Student: The target is ribosome-associated translation inhibitor RaiA, from the Bacteroidota/Chlorobiota group.

Target sequence: MKITITSRHFKAHETLTAEIESKLNDLSKYNEEILHADVILSYEKPTHSIKISEILVKLKDKLLTAKESDDDFSKSFDKALSKIENQLLKHKDKINSRKHEAQRSSN

Starting nanobody sequence: EVQLLESGGGLVQPGGSLRLSCAASGFTFSKYFMSWVRQAPGKGPEWVSGIYISIPLTYYADSVKGRFTISRDNSKNTLYLQMNSLRAEDTAVYYCARNVYDDGELSIDYRGQGTLVTVSS

Predicted starting complex, target first:
């Protein structure tokens, strides 16, 4: 899968970007058809240093998204990733149900 | 208050091109993920393309990838869809849509009335 990490108005540390890439590559265990994943890292208001991680995952026929915040990018990314994982599981279940319906009607 | 007004539809021959526009008002356009959805006669809605807020991240359905280009101009509050190499199966009403996050998914909270694109010889 193709991975893009964008840090808005700052340079992310290489240990963080390596962690993100490693965890995104593990998503293949849920779905082999992931085309690409985009991660956007940003701050909300400098006074509190709220750290936002947003993930967009493109499948063949769908775009999955999650956006989370925390006081640390690793935490906000992990929260967003968990939501993406849940969406991947739900998407797989919907595809299987559609295949079963099509098989029944093809007779 | 939220308004999305599509334009640029019409009749075009196969292989032709059209550019759709969507004028947005009543909200801060630059803060929203925007998309195009189409509905062919007798069929359900089909998501066509989406574009991220402030950086050039674009997303396409497989059926239009390589032929359609989504873009936006935040200074004009306008969303665009450039449609090239049009085919008969692209015939549909095209809707501009605003997206919001809903429990970790993007969902449509407003769409326009649509503009008809007919691809016919």
């Amino acid at each position: 899968m193709k991975i893009t990490i964008t840090s808005r108005h700052f340079k992310a540390h290489e240990t963080l970007t390596a962690e993100i890439e490693s965890k995104l590559n593990d998503l293949s265990k849920y779905n082999e058809e992931i085309l690409h994943a985009d991660v956007i890292l940003s701050y909300e208001k400098p006074t509190h240093s709220i750290k936002i991680s947003e993930i967009l995952v493109k499948l063949k026929d769908k775009l999955l998204t999650a956006k989370e915040s925390d006081d640390d990018f690793s935490k906000s990314f992990d929260k967003a990733l968990s939501k993406i994982e849940n969406q991947l599981l739900k998407h797989k279940d919907k595809i299987n149900s559609r295949k079963h319906e099509a098989q029944r009607s093809s007779n | 208050e939220v308004q999305l007004l599509e334009s640029g539809g019409g009749l075009v021959q196969p292989g032709g091109s059209l550019r759709l526009s969507c004028a947005a008002s009543g909200f801060t356009f630059s803060k929203y993920f925007m998309s195009w959805v189409r509905q062919a006669p007798g069929k359900g809605p089909e998501w066509v393309s989406g574009i991220y807020i402030s950086i050039p991240l674009t997303y396409y359905a497989d059926s239009v990838k390589g032929r359609f280009t989504i873009s936006r101009d935040n200074s004009k509050n306008t969303l665009y869809l450039q449609m090239n190499s049009l085919r008969a199966e692209d015939t549909a009403v095209y809707y501009c849509a605003r997206n919001v996050y809903d429990d970790g998914e993007l969902s449509i909270d407003y769409r326009g009335q649509g503009t008809l694109v007919t691809v016919s010889s």

Tutor: Every structure and outcome here is a computed prediction, with nothing measured in a lab.

Student: If we make I55L/S107V in the binder, do we lose affinity?

Tutor: No, a large gain is predicted, and this variant becomes the template, the design we build on. In CDR2, I55 rests against target T6, whereas L55 has no steady partner. Position 107 in CDR3 has none before or after. Elsewhere, binder D62 and G104 gain backbone hydrogen bonds to target K60 and K67, although G104 loses one to target Q87. The binder may be better seated, but neither replacement can be credited alone.

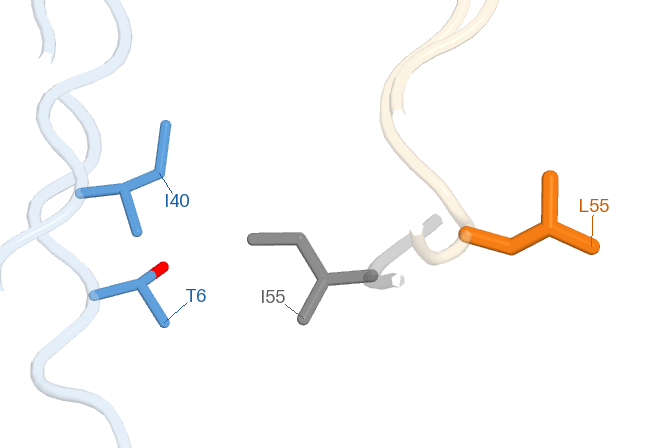
Binder I55L with target T6 and I40, showing the old side chain in gray, the new in orange and target residues in blue. Dashes in these pictures mark polar contacts in a single prediction; the discussion ignores those that don't recur across predictions.

Student: I'm thinking about Y101N for the binder. Worth it?

Tutor: Probably not; binding is predicted to fall, so the template stays. Y101 in CDR3 hydrogen-bonds to target E54 and lies along target T65, A66 and K67. The shorter asparagine reaches only T65, bonding to its backbone. The pose also shifts, breaking framework hydrogen bonds to target K58 and K60. Tyrosine's reach across neighboring strands seems to help position the binder.

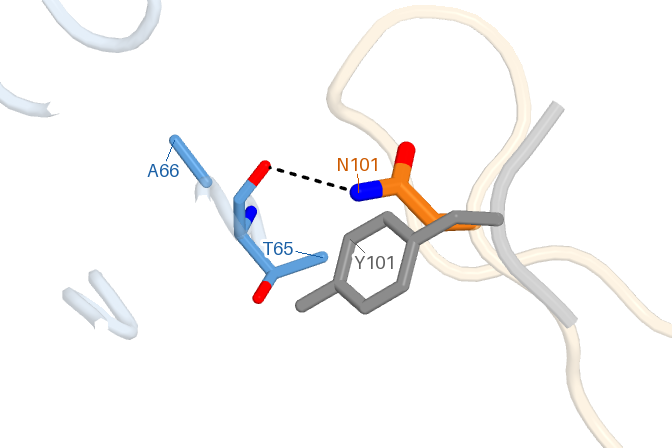
Y101N with target T65 and A66, the old binder laid onto the new pose.

Student: Evaluate D103S/L106V: better binder, worse binder, or equivalent?

Tutor: A far worse binder in the prediction. In the template's CDR3, D103 forms a salt bridge with target K83, while L106 leans on target T65 and bonds to it through the backbone. Serine removes the charge, and valine is shorter and branches nearer the backbone. Either could matter, but the variant has no reliable pose to inspect.

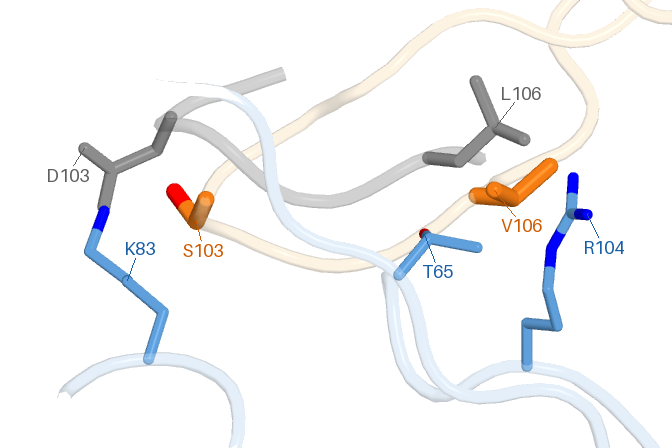
D103S/L106V laid onto the earlier design's pose, with target T65, K83 and R104.

Student: True or false: N99F strengthens binding to the target.

Tutor: False; predicted binding gets much weaker, and the binder cannot be placed with confidence. N99 in CDR3 has no steady target contact, so the contacts don't explain this. Perhaps a bulky ring disturbs the shape of the loop.

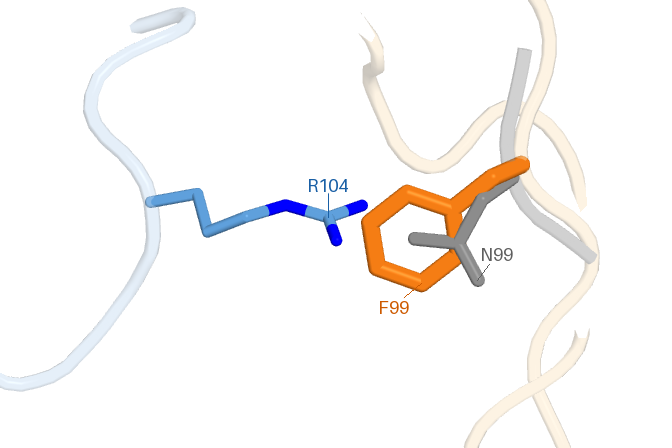
N99F laid onto the earlier design's pose, with target R104.

Student: Is the Y101F variant predicted to be an improvement on the template?

Tutor: No, a large step backward, with no dependable pose. Phenylalanine keeps the ring but lacks the hydroxyl that bonds to target E54. That suggests this spot needs a polar partner as well as a surface to pack against.

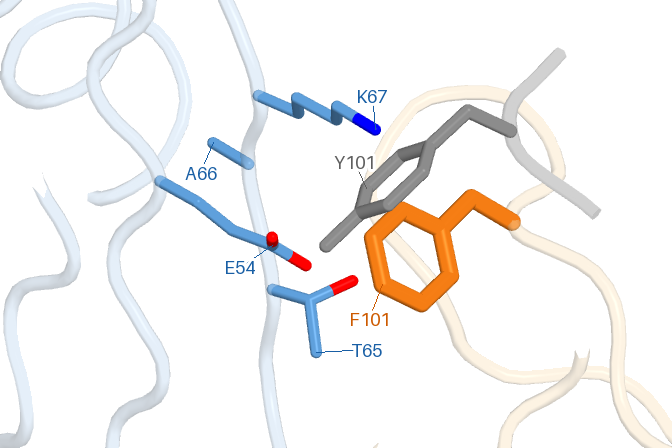
Y101F with target E54, T65, A66 and K67.

Student: Pick the right word for the S54D variant's binding: stronger or weaker?

Tutor: Stronger, as modelled. S54 in CDR2 hydrogen-bonds to R8 on a target loop, and aspartate turns that into a salt bridge. Pairing a negative charge with the arginine probably accounts for the gain. Binder L55 also settles against R8 and framework W47 against target K62, while binder L57 eases off target I40. The template now carries S54D/I55L/S107V.

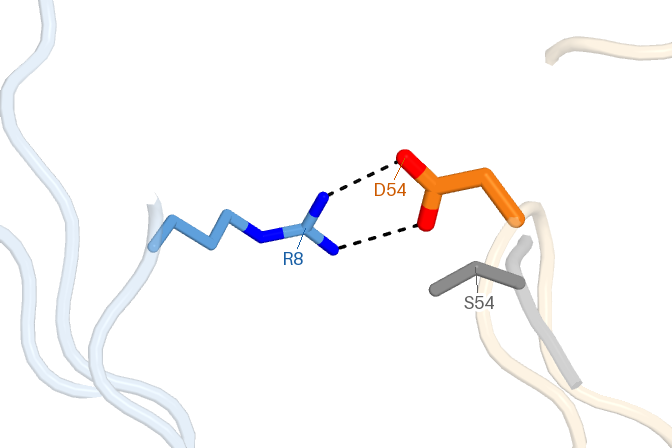
S54D with target R8.

Student: If we make L55I/G104E, do we lose affinity?

Tutor: Yes, predicted affinity falls. Isoleucine at 55 keeps target I40 but trades R8 for T6. G104 in CDR3 pairs its backbone with that of target K67; glutamate loses this bond and only grazes target T65, A66, K83 and Q87. The salt bridge from binder D62 to target K58 goes too. Glycine may let the loop approach the strand closely, though the two replacements aren't separated here.

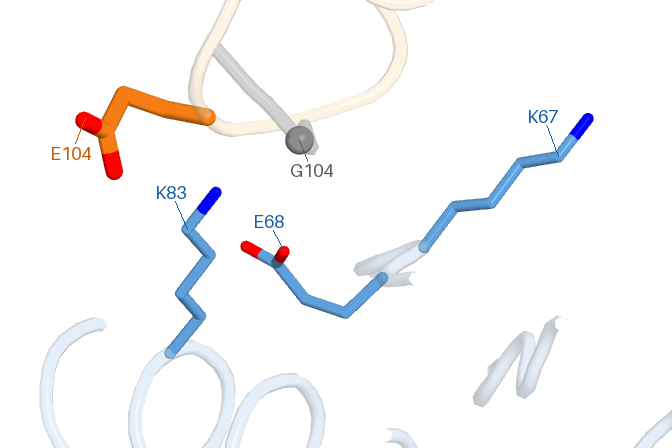
G104E with target K67, E68 and K83.

Student: How about L55I/L57F? Is that worth making?

Tutor: Probably not; binding is expected to drop. Both CDR2 positions actually touch more of the target. I55 adds target T6 to R8 and I40, and F57 presses on target T4, D38 and I40, where leucine only brushes the last two. Meanwhile, binder W47 loses target D61 and K62. Extra packing at one edge may come at the expense of another.

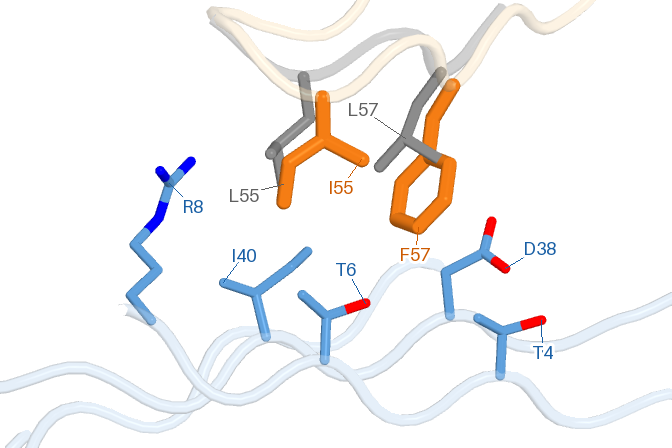
L55I/L57F with target T4, T6, R8, D38 and I40.

Student: Evaluate Y101Q/D103R: better, worse, or equivalent?

Tutor: Far worse, by prediction. Glutamine at 101 keeps only the contact with target K67, losing the hydrogen bond to target E54. Arginine at 103 gives up the salt bridge and backbone bond to target K83, and brings a positive charge near that lysine. CDR3 thus loses two likely anchors together, and their shares of the damage are unknown.

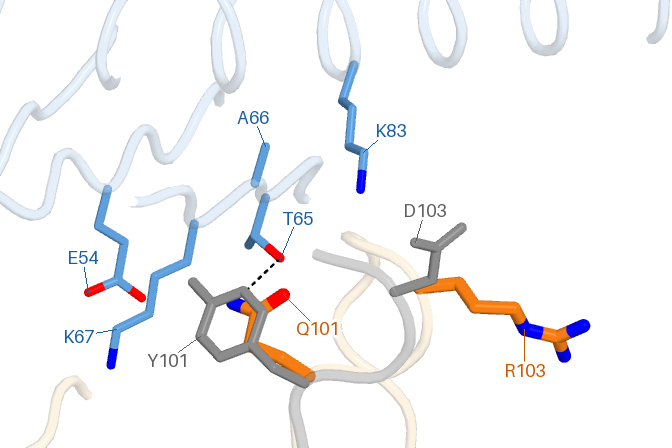
Y101Q/D103R with target E54, T65, A66, K67 and K83.

Student: True or false: L55M/Y59K strengthens binding.

Tutor: False; computed binding is far weaker, and no trustworthy pose emerges. In the template, Y59 in CDR2 hydrogen-bonds to target D38 and covers target L56 and L63, while L55 sits against target R8 and I40. Lysine could in principle pair with D38, but it probably covers the leucines less well than a ring does. The flexible methionine may also contribute.

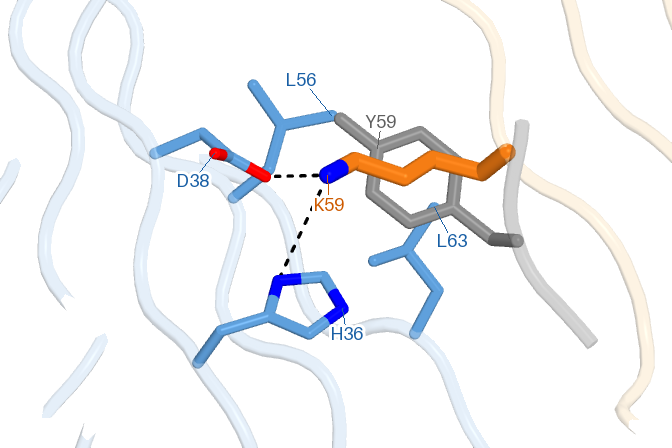
Y59K with target H36, D38, L56 and L63.

Student: Would Y52R be predicted to improve on the template?

Tutor: No, a step backward. Y52 in CDR2 lies over target I40, E54 and L56 and hydrogen-bonds to that glutamate. Arginine keeps I40 and makes a salt bridge with E54, but loses L56 and comes close to the positively charged target R8. Repulsion and lost packing seem to outweigh the new bridge.

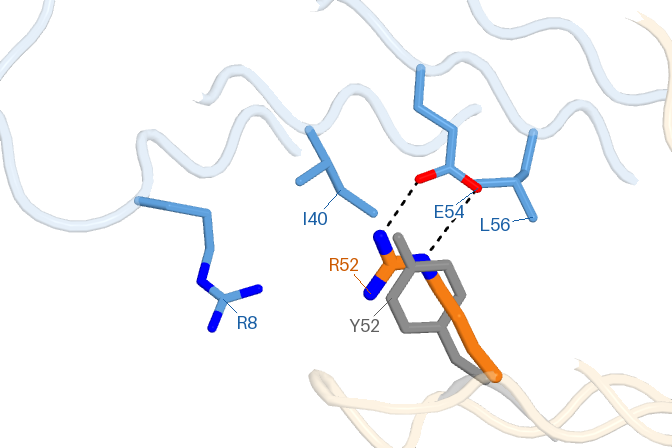
Y52R with target R8, I40, E54 and L56.

Student: Pick the word for binding with Y52I/Y101N: stronger or weaker?

Tutor: Much weaker in the prediction, with no convincing pose. Both binder tyrosines hydrogen-bond to target E54 in the template, and this variant removes both, along with their rings. Y101N alone is unfavorable on the earlier template, and isoleucine, with no polar group to offer E54, plausibly adds to the loss.

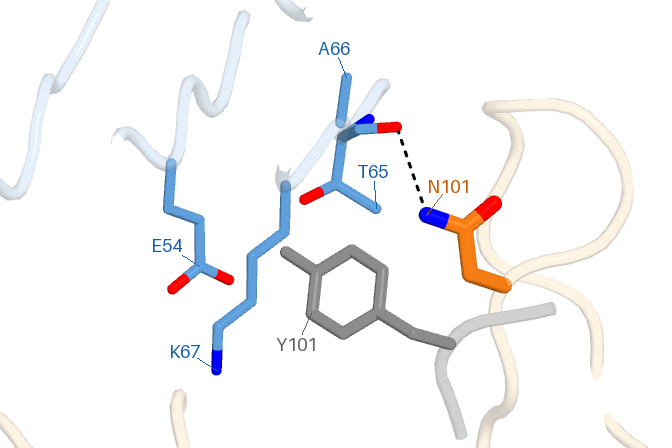
Y101N with target E54, T65, A66 and K67.

Student: If we make Y59G, do we lose affinity?

Tutor: Yes, predicted affinity falls sharply. Glycine loses the tyrosine's bond to target D38 and its packing against target L56, and hardly reaches target L63. The pose shifts, and binder W47 comes away from target K58, D61 and K62. Changed on its own, position 59 appears to support the neighboring framework contacts as well as its own patch.

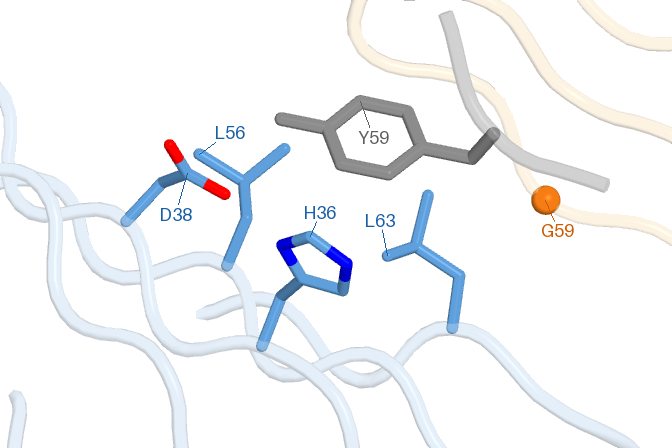
Y59G with target H36, D38, L56 and L63.

Student: I'm considering L106M. Worth it?

Tutor: Not for binding; little change is expected, so the template keeps leucine. Methionine still rests on target T65, though the backbone hydrogen bond is gone. Binder Y101 gains contact with T65, and binder E105 with target K83, which may compensate. This CDR3 position seems to accept another hydrophobic side chain of similar size.

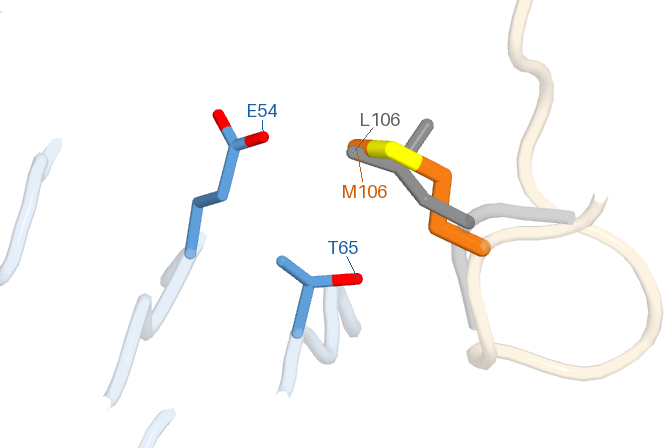
L106M with target E54 and T65.

Student: Evaluate L57G: better binder, worse binder, or equivalent?

Tutor: A far worse binder, as modelled. L57 only skims target D38 and I40, so losing those contacts hardly explains the size of the drop. With glycine there, however, binder L55 also loses target R8 and I40. Leucine may hold CDR2 in shape, and glycine may leave it too flexible.

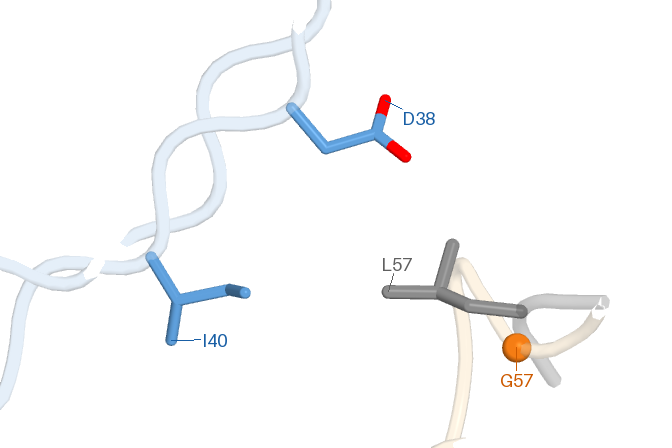
L57G with target D38 and I40.

Student: True or false: Y101F strengthens binding now that the template carries S54D.

Tutor: False; predicted binding is again much weaker. This time there is a pose to read: the ring still lies against target E54, A66 and K67, and adds T65, but the hydrogen bond to E54 is missing. With the packing preserved, the hydroxyl is the likeliest difference that matters.

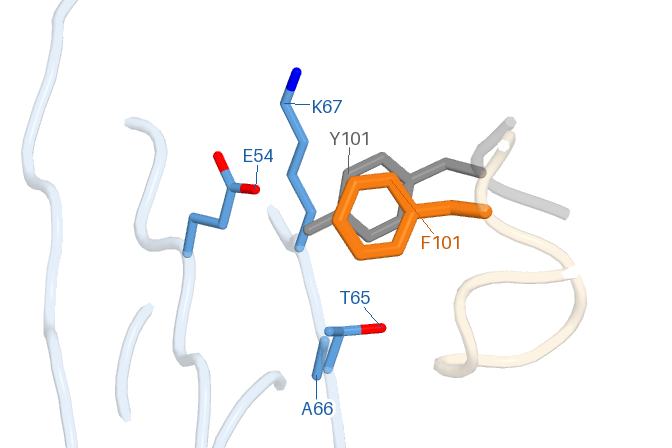
Y101F with target E54, T65, A66 and K67.

Student: Is Y101D predicted to be an improvement on the template?

Tutor: No, a step backward. Aspartate touches only target T65, losing E54, A66 and K67. Binder D103 and G104 also lose their bonds to target K83 and K67. A short acid seems unable to replace tyrosine as a partner for glutamate. The contacts don't settle why aspartate and asparagine cost less here than phenylalanine.

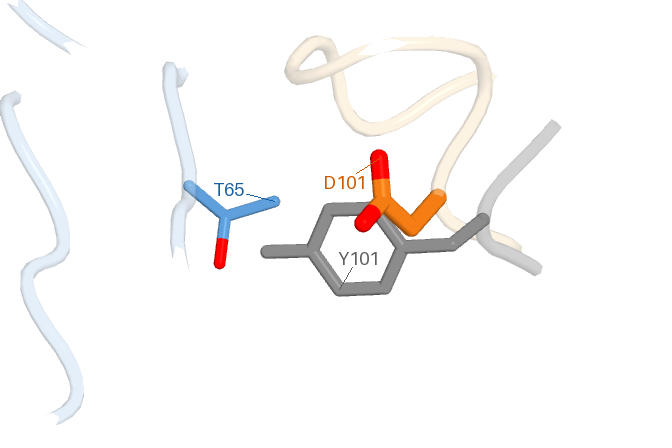
Y101D with target T65, the old binder laid onto the new pose.

Student: Which design is best overall?

Tutor: The one carrying S54D/I55L/S107V. It is predicted to bind far better than the start, with moderate confidence in the modelled interface.

Final sequence: EVQLLESGGGLVQPGGSLRLSCAASGFTFSKYFMSWVRQAPGKGPEWVSGIYIDLPLTYYADSVKGRFTISRDNSKNTLYLQMNSLRAEDTAVYYCARNVYDDGELVIDYRGQGTLVTVSS

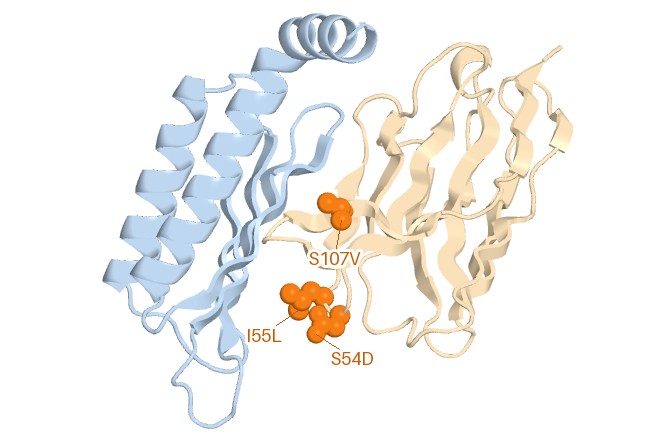
The whole final complex, with the target pale blue, the binder pale orange and the side chains changed by S54D/I55L/S107V as orange spheres.

Student: So what does this target want from a binder?

Tutor: The predictions favor tyrosines that lie on the target's strands while hydrogen-bonding to its acids: binder Y52 and Y101 with target E54, and binder Y59 with target D38. Around them, they favor acidic side chains facing basic ones, with binder D54 at target R8 the clearest case. Binder D103 meets target K83 in the same way, though it is only ever replaced alongside another residue. Framework W47 and D62 engage the target around K58 to L63, but neither is varied.

The predictions also favor keeping binder N99 and L57, despite their sparse contacts, and leucine or methionine at 106. Binder L55, G104 and V107 have support only from paired replacements. What they disfavor is removing a tyrosine's ring or hydroxyl, placing positive charge beside target R8 and perhaps K83, and trimming binder positions 57 or 59 to glycine.